Shaping a minibinder for a GIY-YIG domain protein

The surface our binder covers is a patch of helices and adjoining loops, where hydrophobic side chains lie among charged ones. It belongs to a GIY-YIG domain-containing protein from Alphaproteobacteria.

The target, possibly one domain of that protein: MREPEWLAKAEQIARCFRATTKNQRGALHSVYVVLLHDPAKAGRWGLYVGQTSRDPDWRFDQHKTGYKASGAVKRFGVRLLPHLVDHLNPMMQWESLEIEAALANALHDGGVAWVEGGH

The starting minibinder, 91 residues long: NKREKFKEVIKEVQKKVDPAYKKLLKEVKKKGELSQEMRFEFGVAIANILNEQFEKKGLEHDGKLYLKAIKKFFKLGSKYLKEAEKVAKSQ

Backbone model:
């Protein structure tokens, strides 16, 4: 497999997160994670953490077109990793912002050297 | 009531995270490195300890307290990993 073996550990960290506003009235936001690959930097792999009021698949496509995009996702985004965060979604906006930031930090501290987003 | 349970959770998580860090340091000194796998194992340990203690105290559904604890202990974990990296480099 070409993708990094540490993705399984990243999944373990992400799957420990909880969303207490999941499916509450008005819970319209999702946290999502994008796999990043920069082939120019010795095949460096990373993760982007975002949140959106839209379908994460639609938001990923929006990134790839460049409209209101993260440059990292536009240039290096490979695919969504829905299995890391599907158990959290949908949630209230305030929680999605808090989880987005906390998850990005936890992944970076857990050993993902290249983490984008989280804000 | 809730505040007392939360203080107990924070205390118990600290009691369990510190030994996990000491175990990490022992491994770093033995191997002379802080590998990505070692970093992930420590992060997973923090997450598991948090979840276990929140469940024990019946706080697993309090998102604000849960996220407050996550922020606290992953910040502590980051500090510990920076210390462990310095130890690895001194090997």
């Amino acid at each position: 497999m070409r993708e990094p073996e540490w993705l399984a550990k990243a999944e373990q960290i992400a799957r420990c997160f909880r969303a207490t506003t999941k499916n509450q009235r008005g819970a319209l936001h999702s946290v999502y994670v994008v796999l990043l690959h920069d082939p120019a930097k010795a095949g460096r792999w990373g993760l982007y953490v975002g949140q959106t009021s839209r379908d994460p698949d639609w938001r990923f496509d929006q990134h790839k077109t460049g409209y209101k995009a993260s440059g990292a996702v536009k240039r290096f985004g490979v695919r969504l990793l829905p299995h890391l965060v599907d158990h959290l979604n949908p949630m209230m906006q305030w929680e999605s912002l808090e989880i987005e930031a906390a998850l990005a930090n936890a992944l970076h501290d857990g050993g993902v050297a290249w983490v984008e987003g989280g804000h | 009531n809730k505040r007392e349970k939360f203080k107990e959770v924070i205390k118990e998580v600290q009691k369990k995270v510190d030994p996990a860090y000491k175990k990490l340091l022992k491994e770093v000194k033995k191997k002379g490195e802080l590998s990505q796998e070692m970093r992930f194992e420590f992060g997973v340990a923090i997450a598991n300890i948090l979840n276990e203690q929140f469940e024990k105290k019946g706080l697993e559904h309090d998102g604000k307290l849960y996220l407050k604890a996550i922020k606290k202990f992953f910040k502590l974990g980051s500090k510990y990993l920076k210390e462990a990296e310095k130890v690895a480099k001194s090997q």

Every structure and outcome here is a model's prediction, and none comes from an experiment.

The binder's second helix lies across the target from Trp6 to Arg18 and against the loop at Gly111. Its third helix covers target Phe17 and the stretch from Glu98 to Asp109. Each round makes several replacements in the current lead, the best binder so far, beginning with the starting design.

Round 1. Can a variant with Val44 to Asp, Asn51 to His, Lys71 to Glu and Phe74 to Leu out-bind the current lead?

Prediction: No, it falls far short. In the lead, these positions meet target Gln12, Arg18, Glu98 and Ala106, respectively. The variant cannot be placed reliably, but Glu71 plausibly turns a salt bridge with target Glu98 into repulsion.

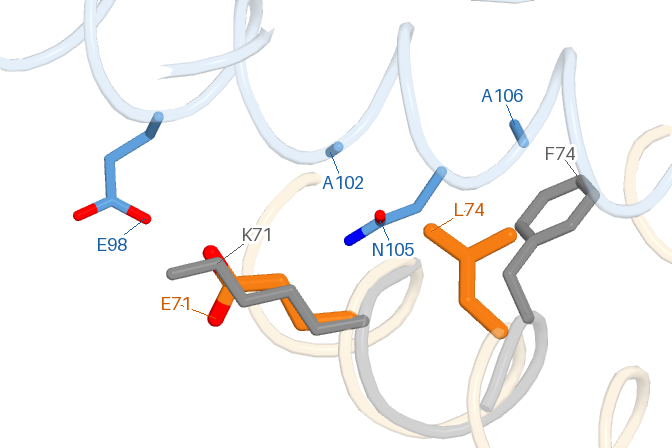
Phe74 to Leu and Lys71 to Glu, overlaid on the lead's pose near target Glu98 and Ala106, with old side chains gray, new ones orange and target residues blue. The close-ups each come from a single predicted structure, whose polar contacts are dashed; the text follows the consensus of the predictions, so the two can differ.

Round 2. What is the verdict on Arg39 to Glu, Phe40 to Arg, Phe54 to Glu and Ser78 to Ala?

Prediction: Strongly detrimental. Binder Phe40 nestles among target Trp6, Ala10, Ile13 and Val112. No dependable complex emerges, perhaps because arginine brings a charge into that greasy hollow.

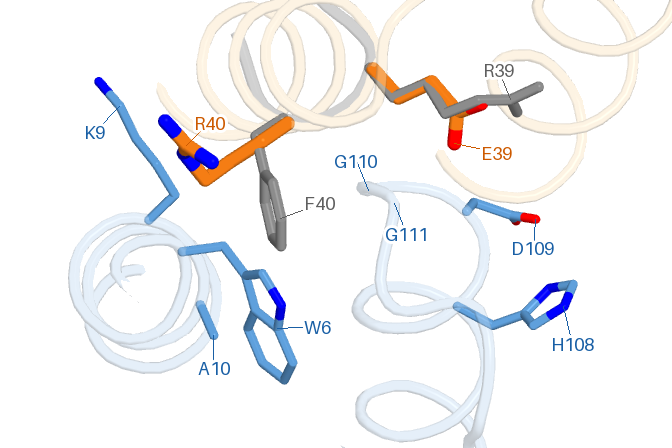
Phe40 to Arg and Arg39 to Glu, overlaid on the lead's pose near target Trp6 and Gly111.

Round 3. Would you expect Phe40 to Glu, Ala47 to Leu and Phe74 to Arg to destabilise the complex?

Prediction: Yes, it is likely much destabilised. The binder's rings at 40 and 74 cover target Ile13 and Ala106, respectively. The new contacts are uncertain, but burying charges in their place would probably be costly.

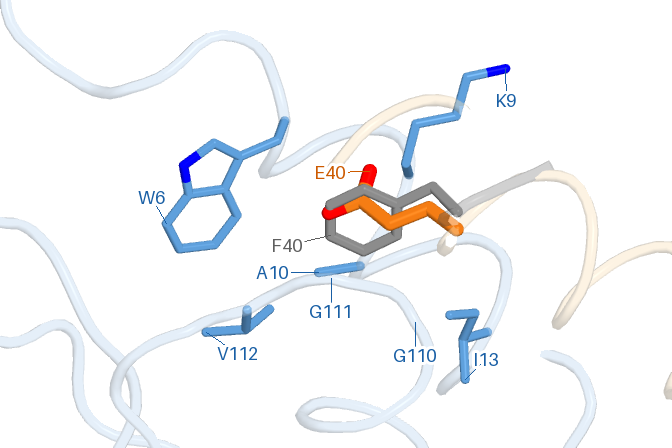
Phe40 to Glu, overlaid on the lead's pose near target Trp6 and Ile13.

Round 4. Can Gly43 to Leu, Ala47 to Phe, Ile70 to Gln and Ser78 to His beat the current lead?

Prediction: No, they fall well short. Binder Gly43 grazes target Ile13, while Ala47 rests on target Cys16 and Ile70 on target Phe17. Without a trustworthy structure, we can only suspect crowding at 43 and poorer hydrophobic packing at 70.

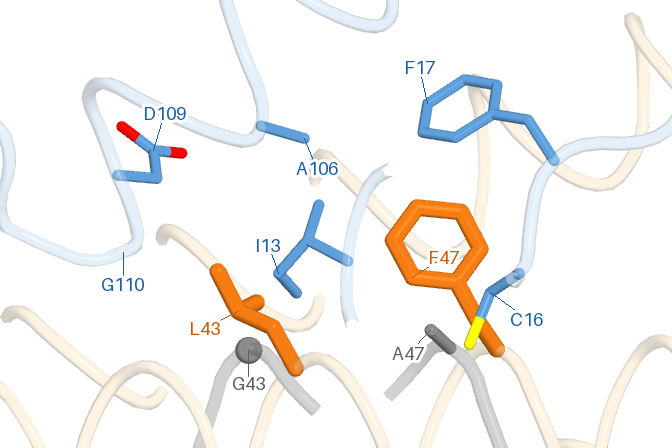
Ala47 to Phe and Gly43 to Leu beside target Ile13, Cys16 and Phe17.

Round 5. How should we judge Glu41 to Lys, Ala47 to Ile, Asn51 to Gln and Leu67 to Ser?

Prediction: Highly detrimental. Binder Glu41 lies near target Lys9, and Leu67 leans on target Glu98 and Ile99. The variant's placement is unresolved, though lysine could repel lysine, and serine could leave a gap.

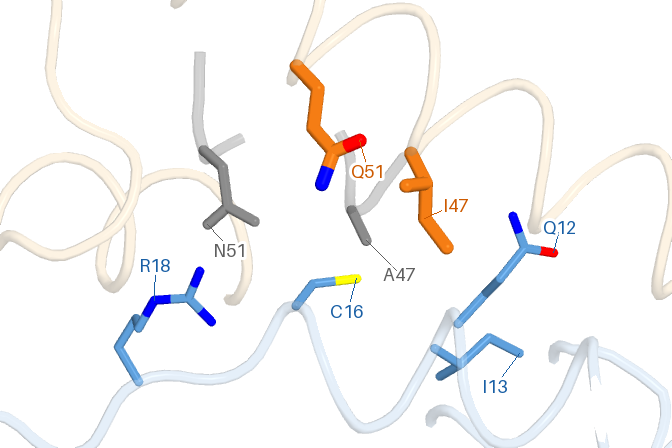
Ala47 to Ile and Asn51 to Gln beside target Cys16 and Arg18.

Round 6. Would Arg39 to Ser, Glu60 to Tyr and Ser78 to Val destabilise the complex?

Prediction: Yes, probably severely. Binder Arg39 lies against target Gly111, Glu60 brushes target Arg18 from a loop, and Ser78 hydrogen-bonds to target Asp109. The variant finds no clear seat, and these contacts do not single out a cause.

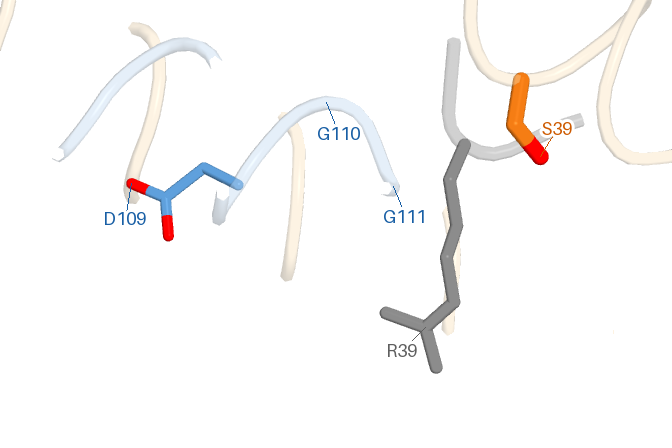
Arg39 to Ser beside target Asp109, Gly110 and Gly111.

Round 7. Can a variant with Ala47 to Arg, Asp62 to Tyr, Ile70 to Val and Ser78 to Asn out-bind the current lead?

Prediction: No, it trails badly. Its docking is uncertain. A long, charged arginine may suit target Cys16 poorly as a neighbour, and valine has less reach than isoleucine toward target Phe17.

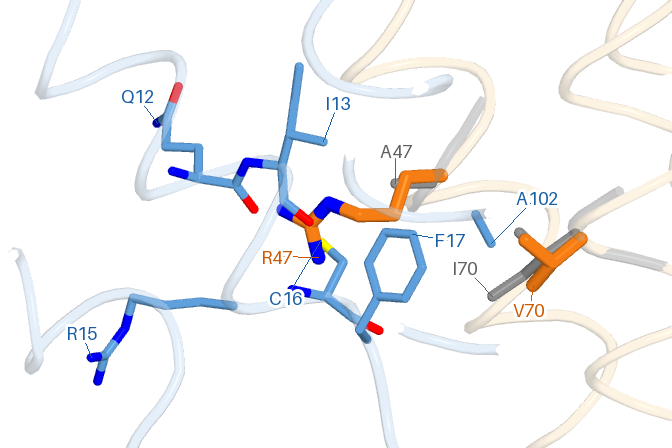
Ala47 to Arg and Ile70 to Val, overlaid on the lead's pose near target Cys16 and Phe17.

Round 8. Your verdict on Asn51 to Trp, Glu55 to Met, Tyr66 to Phe and Phe74 to Ile?

Prediction: Very detrimental. Binder Glu55 forms a salt bridge with target Arg18, and Tyr66 hydrogen-bonds to the backbone of target Cys16. No firm arrangement results, possibly because methionine lacks the charge and phenylalanine the hydroxyl.

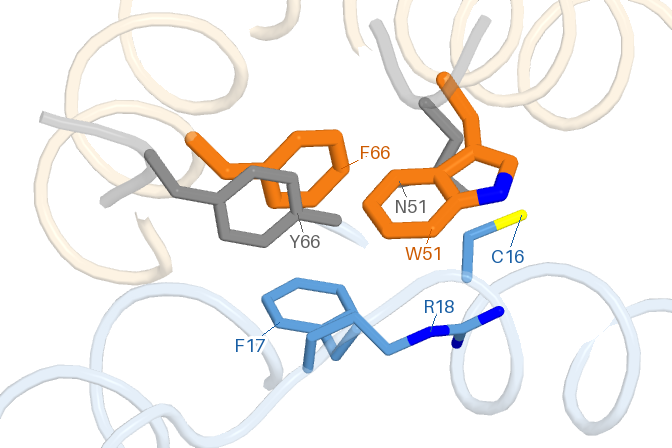
Tyr66 to Phe and Asn51 to Trp beside target Cys16, Phe17 and Arg18.

Round 9. Should Phe54 to Leu, Glu55 to Leu, Glu60 to Asn and Ser78 to Gln destabilise the complex?

Prediction: Yes, it is likely far less stable. Binder Phe54 has no lasting target contact, but Glu55 and Glu60 offer negative charge to target Arg18. Neutralising them may matter, although the new geometry is too doubtful to tell.

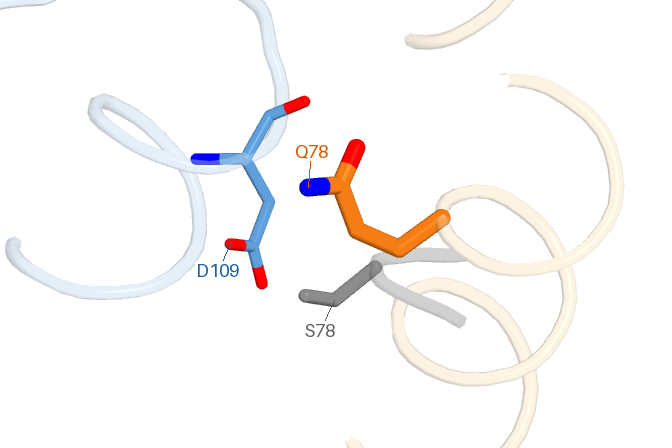
Ser78 to Gln beside target Asp109.

Round 10. Can Leu67 to Arg, Ile70 to Trp and Phe74 to Val overtake the current lead?

Prediction: No, they lag far behind. These positions form the third helix's hydrophobic face, meeting target Ile99, Phe17 and Ala106 in turn. No convincing fit appears, and added charge, added bulk or lost reach could each be responsible.

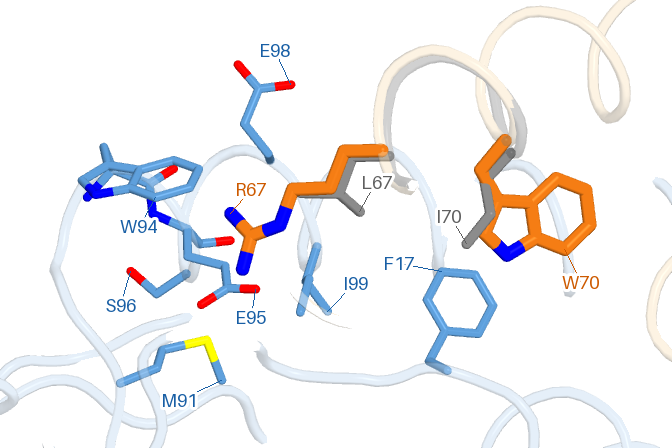
Leu67 to Arg and Ile70 to Trp, overlaid on the lead's pose near target Phe17, Glu98 and Ile99.

Round 11. What is the verdict on Phe40 to Tyr, Gly43 to Tyr and Lys71 to His?

Prediction: Sharply detrimental. The binding mode is undetermined. The tyrosines may crowd target Ile13, which Phe40 and Gly43 adjoin, and a short, mostly neutral histidine is unlikely to keep the salt bridge to target Glu98.

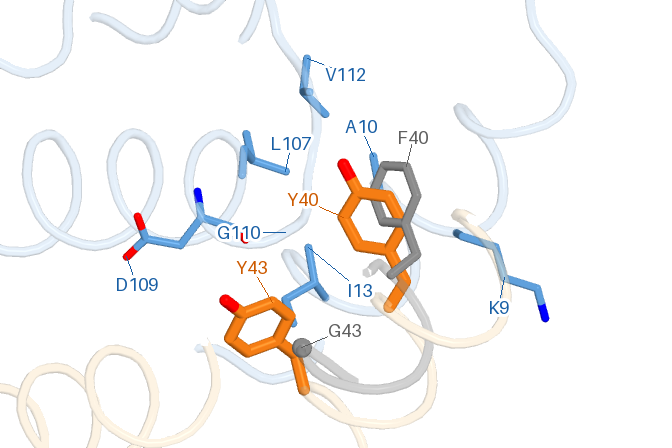
Phe40 to Tyr and Gly43 to Tyr beside target Ala10, Ile13 and Val112.

Round 12. Would you expect Asn51 to Trp, Tyr66 to Trp and Lys71 to Ile to weaken the complex?

Prediction: Yes, probably by a lot. Binder Asn51 and Tyr66 both press against target Arg18, where tryptophans may be too bulky, and isoleucine cannot pair with the charge of target Glu98. No reliable structure confirms either idea.

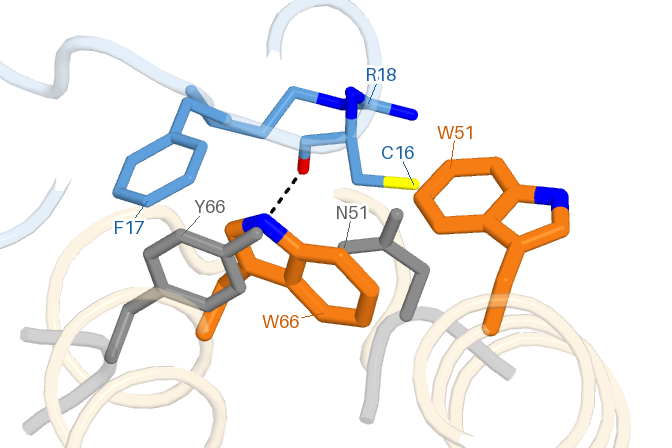
Tyr66 to Trp and Asn51 to Trp beside target Cys16, Phe17 and Arg18.

Round 13. Can a variant with Phe40 to Trp, Glu41 to Arg, Phe74 to Tyr and Ser78 to Asn out-bind the current lead?

Prediction: No, it falls far short. Its position is unsettled. Tryptophan may overfill the hollow beside target Trp6, tyrosine adds polarity near target Ala106, and arginine could repel target Lys9.

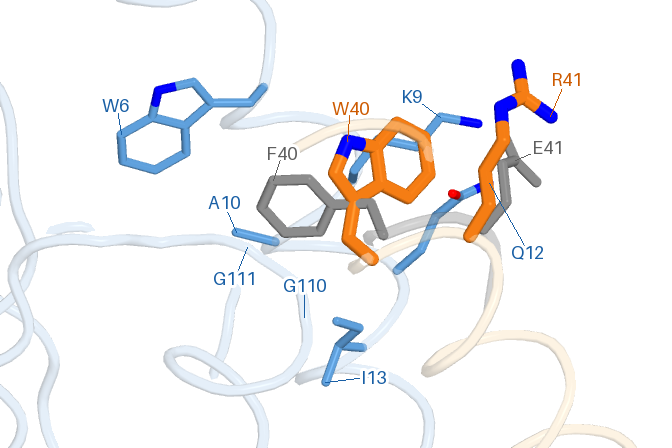
Phe40 to Trp and Glu41 to Arg, overlaid on the lead's pose near target Trp6 and Lys9.

Round 14. How do you rate Arg39 to Gln, Val44 to Phe, Asn51 to Val and Tyr66 to Glu?

Prediction: Heavily detrimental. Binder Val44 touches target Gln12, and Tyr66 lies along target Arg18. Glutamate might attract that arginine, yet no credible complex forms, perhaps partly because the ring's packing is gone.

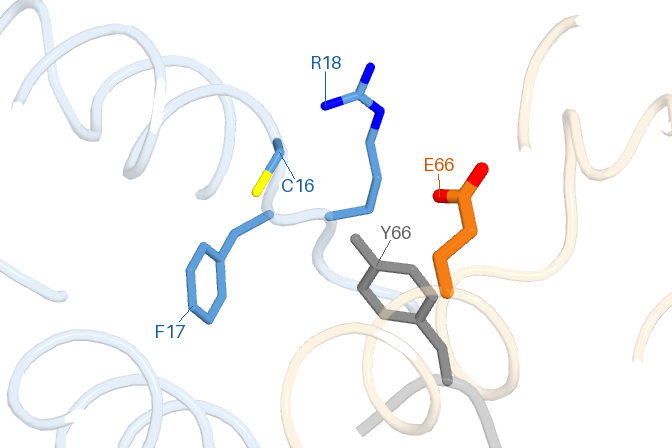
Tyr66 to Glu beside target Cys16, Phe17 and Arg18.

Round 15. Would you expect Gln36 to Leu, Glu41 to Asp and Ala47 to Met to destabilise the complex?

Prediction: No, it is likely greatly stabilised, and this variant becomes the current lead. Where Glu41 only skims target Lys9, the shorter Asp41 forms a salt bridge. Met47 keeps alanine's contact with target Cys16 and extends to Phe17, perhaps helped by its flexible, unbranched chain. Leu36 stays against target Trp6 and Gly111 but gives up glutamine's hydrogen bond to the Gly111 backbone, and binder Arg39 loses touch with that glycine. The gains apparently outweigh the losses, though no replacement can take sole credit.

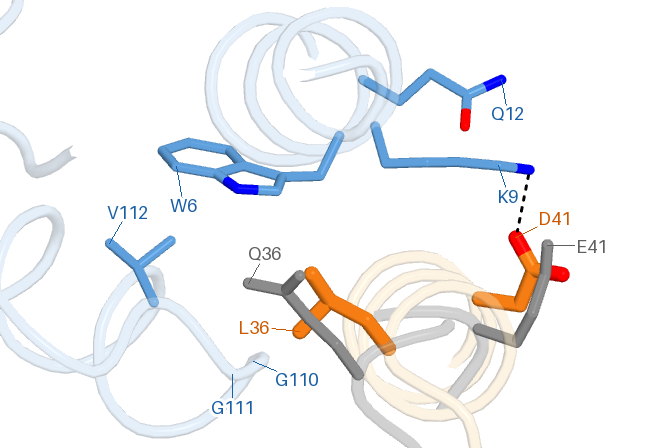
Gln36 to Leu and Glu41 to Asp beside target Trp6, Lys9 and Gly111.

Round 16. Can Met47 to Tyr, Lys71 to Arg, Ser78 to Glu and Leu81 to Met beat this new lead?

Prediction: No, they do much worse. The new contacts cannot be trusted. A rigid tyrosine may not fit where Met47 meets target Cys16 and Phe17, and Glu78 would put like charges together where serine touches target Asp109.

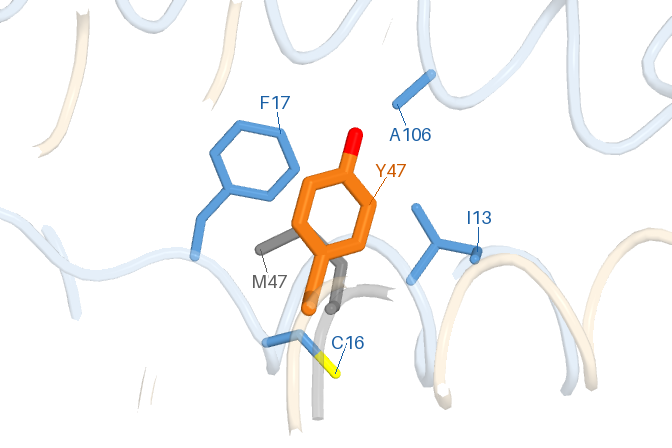
Met47 to Tyr beside target Ile13, Cys16 and Phe17.

Round 17. Your verdict on Phe40 to Tyr, Met47 to Tyr, Asn51 to Val and Tyr66 to Gln?

Prediction: Strongly detrimental. In the current lead, Asn51 and Tyr66 hydrogen-bond to the target backbone at Cys16 and Arg18, respectively. The variant has no well-defined fit, perhaps because it disturbs those bonds and pushes a hydroxyl into the hollow around binder position 40.

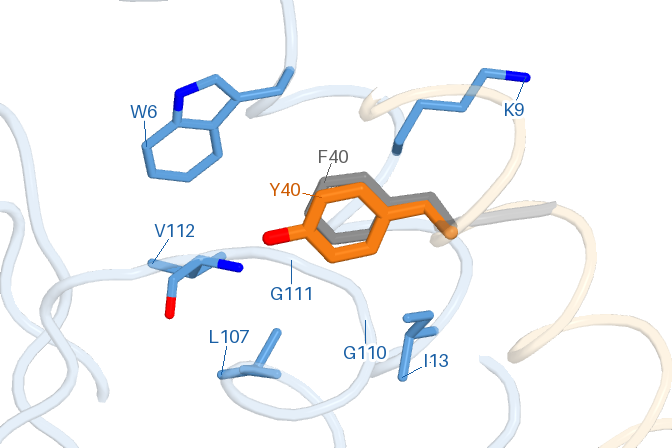
Phe40 to Tyr, overlaid on the lead's pose near target Trp6, Ile13 and Val112.

Round 18. Would Phe40 to Met, Tyr66 to Lys, Lys79 to Glu and Ser90 to Glu destabilise the complex?

Prediction: Yes, it is likely much destabilised. Met40 stays in the hollow, trading target Ile13 and Gly110 for Gly111. Lys66 bonds to the target backbone at Cys16 instead of Arg18, and brings its positive charge close to that arginine. Binder Asn51 loses its hold on both, and Gly63 loses its backbone hydrogen bond to target Thr20. Positions 79 and 90 make no persistent contact before or after, so repulsion at 66 is a reasonable suspect.

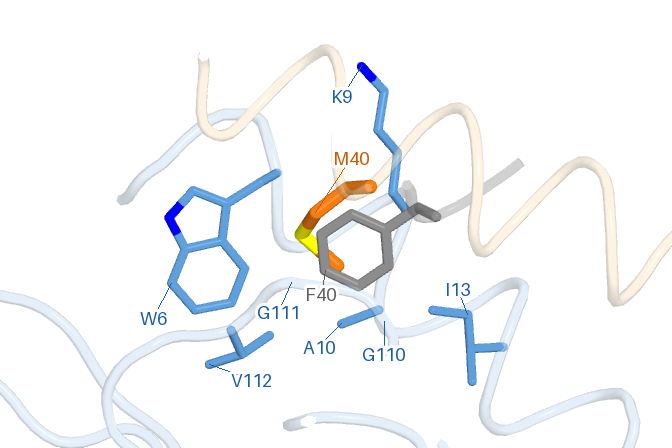
Phe40 to Met beside target Trp6, Ile13 and Val112.

Round 19. Can a variant with Leu36 to Gln, Phe40 to Met, Met47 to Ala and Ser78 to Gly out-bind the current lead?

Prediction: Yes, it can, and it takes the lead. Gln36 restores the hydrogen bond to the backbone of target Gly111. Met40 again exchanges target Ile13 and Gly110 for Gly111, while Ala47 meets target Ile13 in place of Cys16 and Phe17. Gly78 only grazes target Asp109, against which serine rests.

Elsewhere, binder Arg39, Val44 and Leu67 gain contact with target Gly111, Lys9 and Phe17, respectively. Binder Glu37 leaves target Lys9, Val44 leaves target Ile13, and Asn51 loses its bond to target Cys16. Met40 also appears in round 18, so its companions seem to decide the difference.

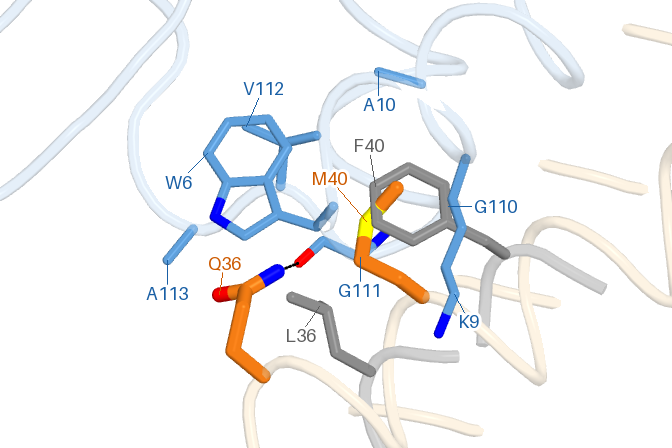
Phe40 to Met and Leu36 to Gln beside target Trp6, Gly111 and Val112.

The round 19 design is the best overall: NKREKFKEVIKEVQKKVDPAYKKLLKEVKKKGELSQEMRMDFGVAIANILNEQFEKKGLEHDGKLYLKAIKKFFKLGGKYLKEAEKVAKSQ

It differs from the start by Phe40 to Met, Glu41 to Asp and Ser78 to Gly, and is predicted to bind far better, with a confidently modelled interface.

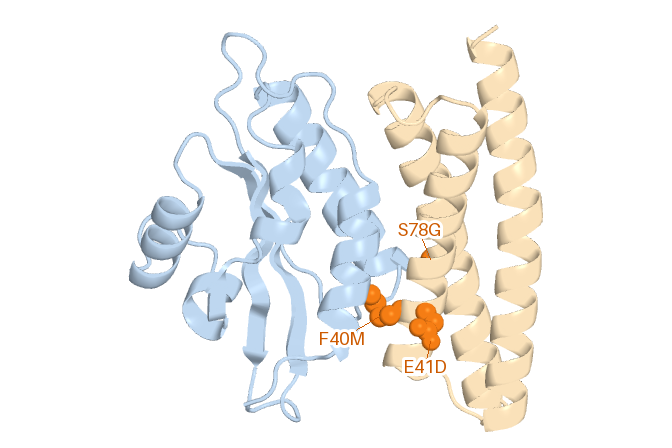
The whole final complex, with the target pale blue, the binder pale orange and side chains that differ from the start as orange spheres.

So what does this target want? Because replacements always come in groups, preferences at single positions are inferences. On the binder's second helix, the predictions favor methionine or phenylalanine at 40, in the hollow lined by target Trp6, Ala10 and Val112. Beside it they favor Asp41 paired with target Lys9, Gln36 and Arg39 at target Gly111, a compact Val44, and alanine or methionine at 47.

On the third helix, they favor Tyr66 against target Arg18 and Lys71 paired with target Glu98, along with a hydrophobic face in which Leu67 and Ile70 cover target Phe17 and Phe74 covers target Ile13 and Ala106. Position 78 does best small, as glycine or serine.

The predictions disfavor designs that put charges on the hydrophobic positions, larger rings at 40, bulk at 43 or rings at 47. They also argue against positive charge near target Lys9 or Arg18, and negative charge near target Glu98 or Asp109.